Interviewer: A methionine just short of the C-terminus stands out at this site on our target, an AhpD family alkylhydroperoxidase from Actinomycetes.

The target sequence is: MATDHAHAGFDVPAGSDPLGRPVDGSLLGKFIGAAFDGCTSCQDAHLTILVQDAPTTARLVELACVGVQQAMGGLPANLTDLASSDPSSREFRLLVAAGLHEGNDVMWARCAEMAPVERRAAANTAADLLVGLMS

The starting nanobody is: QVQLVESGGGMVQPGGSLRLSCAASGFTFSSYIMSWVRRAPGKGPEWVSYIYPGGRRKLYADSVKGRFTISRDNAKNTLYLQMNSLKPEDTALYYCARQNFFDPDDEYWGQGTQVTVSS

The two are predicted to dock like this:
Amino acid sequence: MATDHAHAGFDVPAGSDPLGRPVDGSLLGKFIGAAFDGCTSCQDAHLTILVQDAPTTARLVELACVGVQQAMGGLPANLTDLASSDPSSREFRLLVAAGLHEGNDVMWARCAEMAPVERRAAANTAADLLVGLMS
Amino acid sequence: QVQLVESGGGMVQPGGSLRLSCAASGFTFSSYIMSWVRRAPGKGPEWVSYIYPGGRRKLYADSVKGRFTISRDNAKNTLYLQMNSLKPEDTALYYCARQNFFDPDDEYWGQGTQVTVSS
Repeated sequence: MATDHAHAGFDVPAGSDPLGRPVDGSLLGKFIGAAFDGCTSCQDAHLTILVQDAPTTARLVELACVGVQQAMGGLPANLTDLASSDPSSREFRLLVAAGLHEGNDVMWARCAEMAPVERRAAANTAADLLVGLMS
Repeated sequence: QVQLVESGGGMVQPGGSLRLSCAASGFTFSSYIMSWVRRAPGKGPEWVSYIYPGGRRKLYADSVKGRFTISRDNAKNTLYLQMNSLKPEDTALYYCARQNFFDPDDEYWGQGTQVTVSS
């Protein structure tokens, strides 16, 4: 059995899905902790679970957006421009644009409509932003 | 149980220096924003400085920029404040505080260490 890397888990409030679906704050804390420590194997293990959990993925995207808004005084256009060649994933930008222009409940619904591979791309972008903000 | 224990305060003349320390225990130190807050006589609390979990991103109140340096040693669970060019206006009780990046209402303070700057 491979040794589990004991990462500092972050205490992440579960928040509220607009549709009342459960959000796994503990999984978010573990995923963010693995990403923060740069442990790609643990990050990927948590991500495999996360991508099947649409409300928890939407919460992660929401946390990244809130963090960027607080740090920069708003969301930069490159995080919402679907035509951008920005390094952020298109899937992440799609969700952020939905939240900004159509409402937070629409962002959560759009995340639920995504395939797991699309949620994976959005989640990886969200983690990269959060790690950068917490460095 | 969370503990934050500040030390390093004392009396110093204007222009002097002090280094404050905060020993943390009972929680995962490296996962939290750490901050220094001060309370001068007759005044409410004033934010002094923040340091993000990674130790690279730091913020300072305008009144202390260029004079104070915040740092952390995540391996030793210790927060620091280097205070140079001290002024009488810096006289205050200095608190170490822990803040959750994801929950602004999740905040814990130590008991503080007194810094007195006078001739």

Numbering runs sequentially along each chain, without an antibody scheme. How do the two meet?

Designer: That methionine, target M134, lies against the binder's Y52 and P53 in CDR2 and F101 and F102 in CDR3. CDR1 meets the target loop running from A8 to D11. All structures and binding effects here are computed, not measured. Each variant is compared with its parent, the best design so far.

Interviewer: What happens with the binder mutations T28W in CDR1 and N100R in CDR3?

Designer: They are predicted to impair binding greatly. In the parent, T28 rests on target A8, and N100 hydrogen-bonds to the backbone of target D11. Both replacements are much larger and may crowd that loop, but the variant has no reliable pose to inspect.

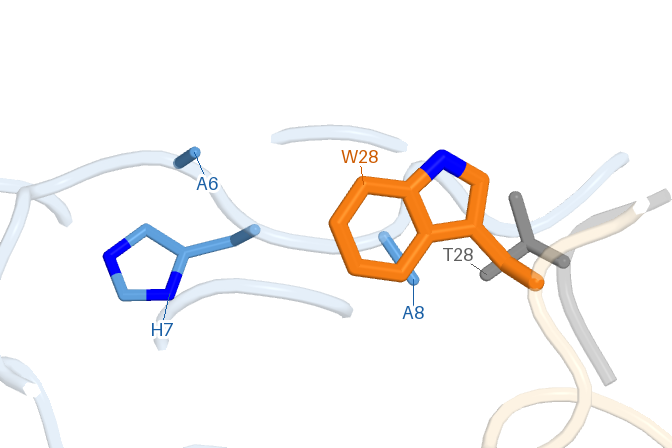
Binder T28W is shown near target A6, H7 and A8, with the old side chain gray, the new one orange and target residues blue. Throughout, dashed lines are the polar contacts of just the one model drawn; the text goes by what most predictions agree on, which may be fewer bonds.

Interviewer: And T28D with Y52W and P53Y in CDR2?

Designer: This set is predicted to impair binding severely. Binder Y52 and P53 normally touch target M134, with P53 also reaching target F36. Larger rings might not fit there, though their placement is uncertain and the added charge could also matter.

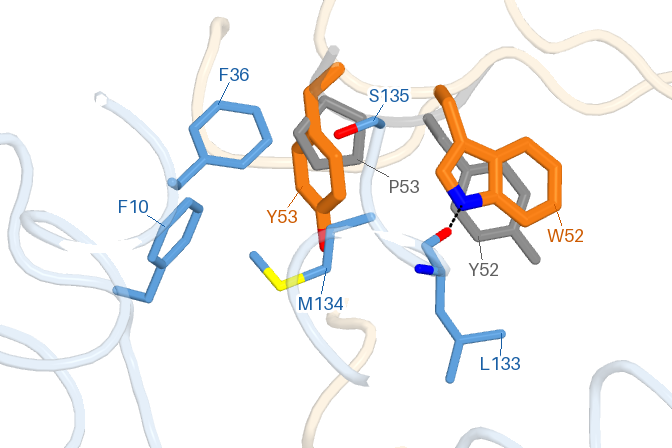
Binder P53Y and Y52W appear with target F10, F36 and M134.

Interviewer: What about Y52N, R57H and F102L?

Designer: Binding is predicted to be sharply impaired. Binder F102 sits in a hydrophobic patch formed by target F10, V12, I32, L63, L130 and M134, which leucine may fill less well. Without a dependable model, I cannot separate that from the CDR2 mutations beside target M134 and S135.

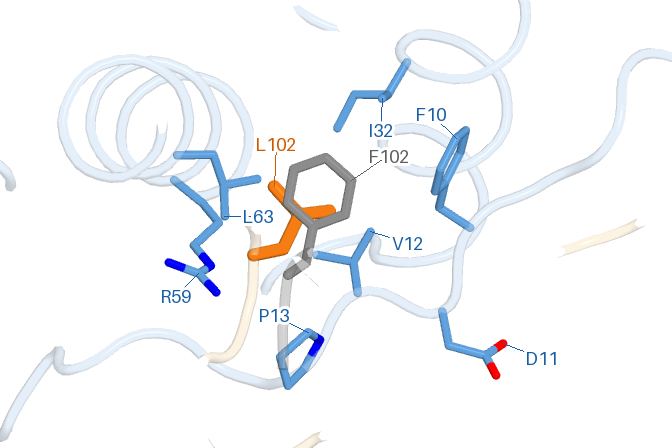
Binder F102L is shown among target F10, V12, I32 and L63.

Interviewer: How does Y52F fare with D103L?

Designer: The pair is predicted to impair binding greatly. Y52F removes only a hydroxyl from the ring against target M134, while D103L makes a charged CDR3 residue beside target P13 hydrophobic. The new arrangement is unresolved, and the old contacts do not explain so large a loss.

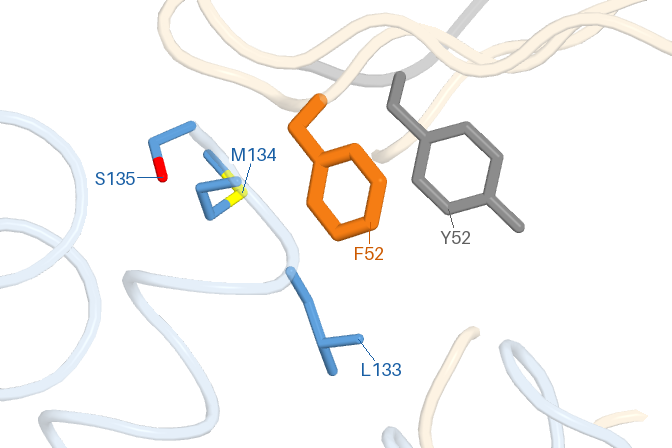
Binder Y52F appears beside target L133, M134 and S135.

Interviewer: And Y52L with F101H?

Designer: These are also predicted to impair binding severely. Binder F101 lies against L130, L133 and M134 on a target helix. A polar histidine may suit that greasy surface poorly, and Y52L removes a neighbouring ring, but neither new residue can be placed with confidence.

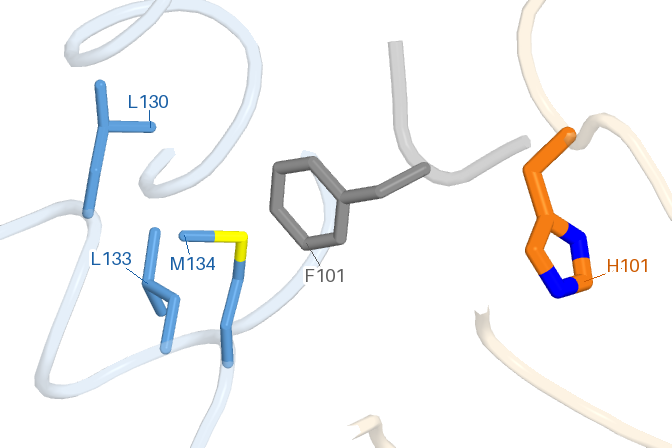
Binder F101H, overlaid on the parent's pose, is shown with target L130, L133 and M134.

Interviewer: What if F102L comes with R57K?

Designer: The prediction is again greatly impaired binding, with no trustworthy pose. Binder R57 bonds to target S135 backbone to backbone, which lysine could do while keeping the charge. Suspicion therefore falls on losing the F102 ring, although that mutation is not isolated.

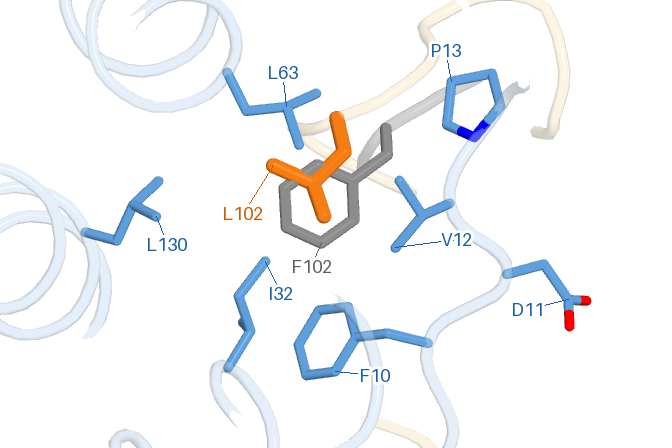
Binder F102L appears with target V12, I32, L63 and L130.

Interviewer: What do N100K and D103I do in CDR3?

Designer: They are predicted to impair binding by a wide margin. Lysine might seem a good partner for target D11, but binder N100 bonds to its backbone, a geometry a longer side chain may miss. Isoleucine also removes the charge beside target P13. Where either ends up is unclear.

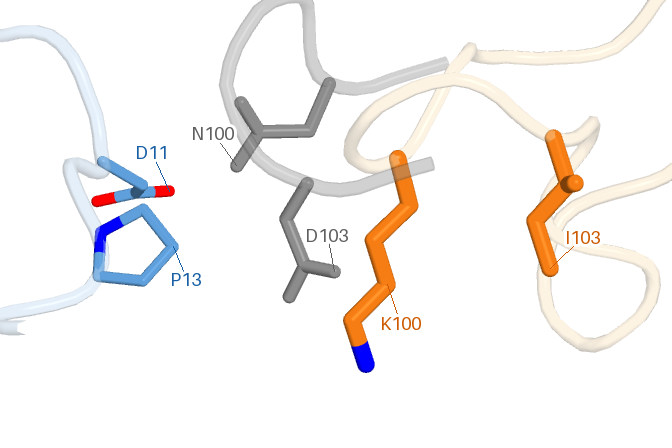
Binder D103I and N100K are laid onto the parent's pose near target D11 and P13.

Interviewer: How about T28N and G54D?

Designer: Together they are predicted to impair binding heavily. Binder T28 touches target A8, and binder G54 shares a backbone hydrogen bond with target M134. Aspartate could be unwelcome near the target's negatively charged chain end, though no firm structure supports that inference.

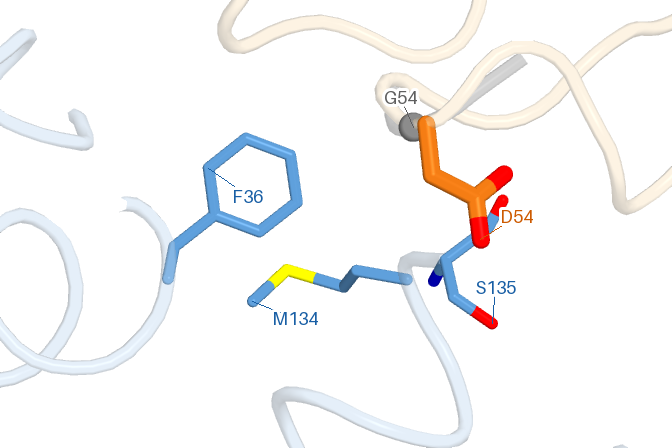
Binder G54D is superimposed on the parent's pose beside target F36, M134 and S135.

Interviewer: And R57K with F101W?

Designer: This variant is predicted to impair binding greatly and gives no settled pose. Lysine could preserve the backbone bond to target S135, so I suspect tryptophan is too bulky for the space binder F101 occupies against the target helix.

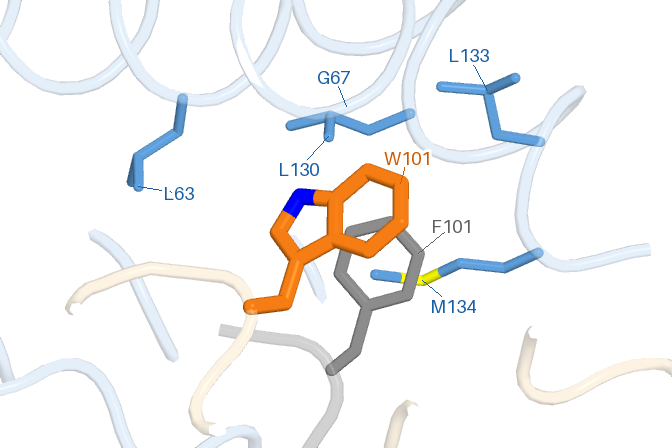
Binder F101W is shown with target G67, L130, L133 and M134.

Interviewer: What comes of S31W and Y52L?

Designer: Binding is predicted to be badly impaired. The small binder S31 lies against target F10, where tryptophan may lack room, and leucine reshapes the side chain facing target M134. The model is too uncertain to apportion blame.

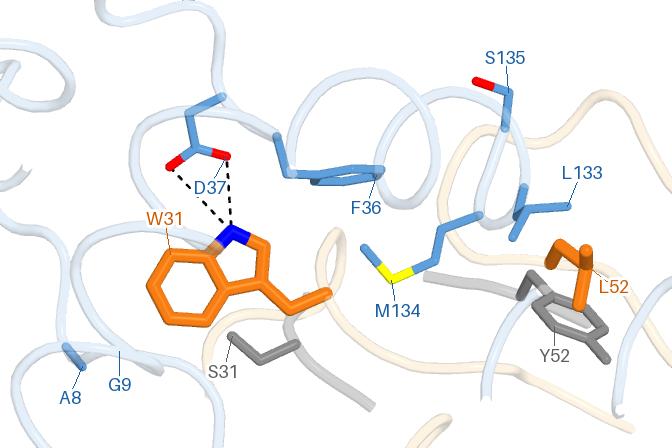
Binder S31W and Y52L appear with target A8, G9, F36 and M134.

Interviewer: What about P53F, R56L and F102N?

Designer: They are predicted to impair binding severely, leaving no credible pose. Asparagine puts a small polar group where binder F102 meets the hydrophobic patch, a plausible cost. The other mutations could disturb packing on target F36, M134 and S135.

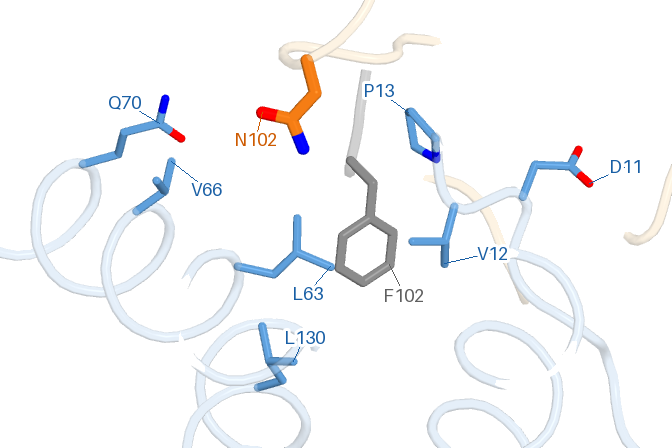
Binder F102N, placed on the parent's pose, is shown near target V12, P13, L63 and L130.

Interviewer: And G55L with R57Y, both in CDR2?

Designer: These too are predicted to impair binding greatly, so the starting design remains the parent. Binder G55 only grazes target S135, while R57 bonds to its backbone. Replacing glycine may distort the turn supporting that bond, but the new geometry is unknown.

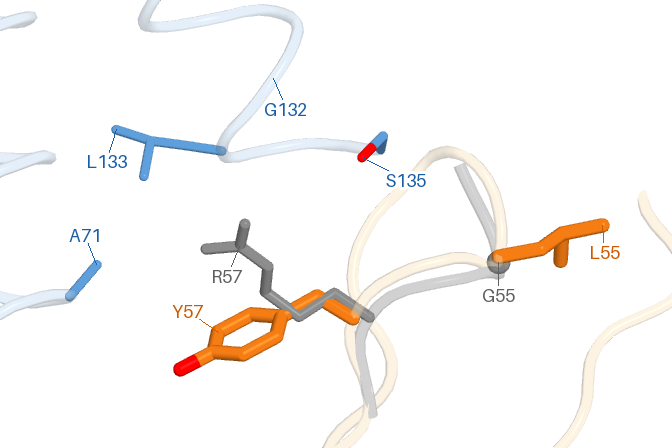
Binder R57Y and G55L are overlaid on the parent's pose with target A71, L133 and S135.

Interviewer: How do Y52F, P53Q and F101M fare?

Designer: They are predicted to improve binding, and all carry forward. Binder F52 keeps target M134 and adds A71. Binder Q53 retains packing on target F36 and M134 and gains a backbone hydrogen bond with M134, perhaps because removing proline frees the backbone. Binder M101 trades target L130 for G67 while keeping L133 and M134, and binder F102 loses its M134 contact.

No mutation earns the credit alone. Since Y52F is tolerated here, its earlier failure may reflect D103L or the different surroundings.

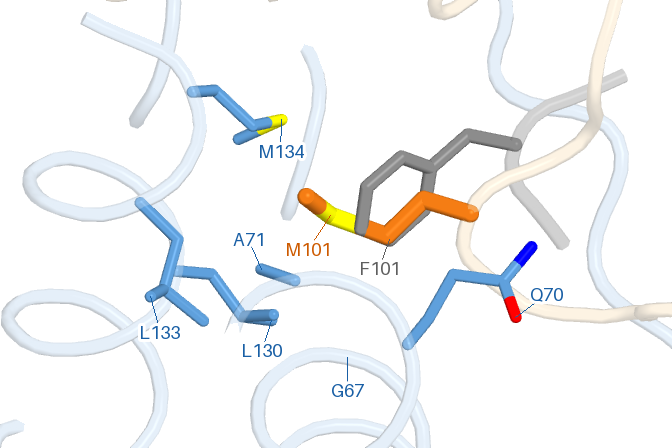
Binder F101M is shown with target G67, L130, L133 and M134.

Interviewer: On that parent, what do G54K and R56K do?

Designer: The pair is predicted to improve binding and is kept. Binder K54 preserves glycine's backbone bond with target M134, adds a hydrogen bond to the backbone of target F36, and lies along F36, M134 and S135. Lysine's long hydrocarbon stem and donor tip may suit this spot in a way aspartate does not.

Binder K56 makes a backbone bond with target S135, where this parent's R56 only packs. Binder S30 also comes into contact with target F36.

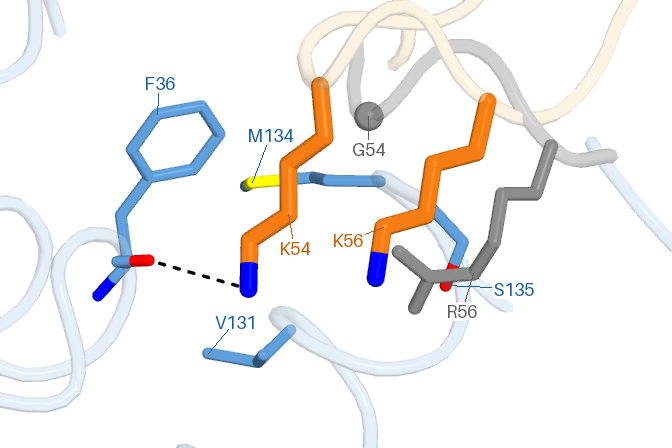
Binder G54K and R56K appear beside target F36, M134 and S135.

Interviewer: And S30R with S31G in CDR1?

Designer: Binding is predicted to improve, so both stay. Where serine touches only target F36, binder R30 also lies against target F10, hydrogen-bonds to the A8 backbone and forms a salt bridge with D37. Binder G31 gives up this parent's hydrogen bond to the target D11 backbone and most of the contact with F10. Arginine's reach plausibly outweighs that loss, though glycine may help accommodate it.

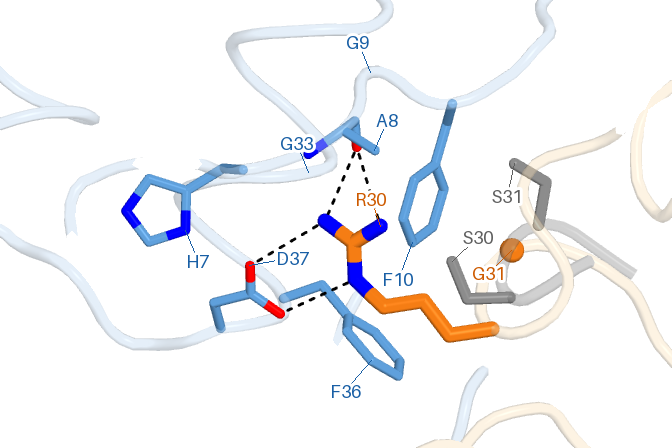
Binder S30R and S31G are shown with target A8, F10, F36 and D37.

Interviewer: Which design comes out best overall?

Designer: The one carrying S30R, S31G, Y52F, P53Q, G54K, R56K and F101M. It is predicted to improve binding greatly over the start, and its interface is modelled with confidence.

Its sequence is: QVQLVESGGGMVQPGGSLRLSCAASGFTFRGYIMSWVRRAPGKGPEWVSYIFQKGKRKLYADSVKGRFTISRDNAKNTLYLQMNSLKPEDTALYYCARQNMFDPDDEYWGQGTQVTVSS

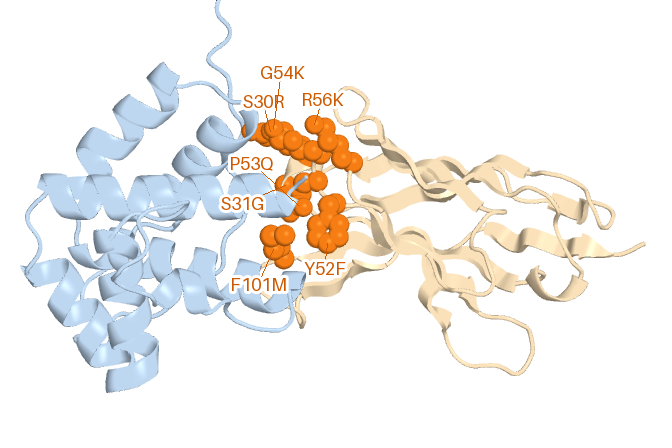
The whole final complex shows the target in pale blue, the binder in pale orange and side chains that differ from the start as orange spheres.

Interviewer: So what does this target want from a binder?

Designer: The predictions favor surrounding target M134 and pairing with the backbone at the chain's end. In the final CDR2, Q53 and K54 pack against target F36 and M134 and bond to the M134 backbone, while G55, K56 and R57 make backbone bonds with target S135.

In CDR3, they favor a flexible hydrophobic side chain at 101, against target G67, L133 and M134, and phenylalanine at 102, which ends up against target V12, P13, L63, L130 and, once more, M134. In CDR1, they favor a long, positive side chain at 30 to reach target D37, with binder T28 and Y32 holding the target loop from A8 to D11.

They disfavor combinations that put large rings at binder 28, 31 or 53, aspartate at 54, leucine at 55, histidine or tryptophan at 101, or smaller residues at 102. The same goes for long positive residues at 100 and hydrophobic ones at 103. Because every variant combines mutations, each single-position preference remains an inference.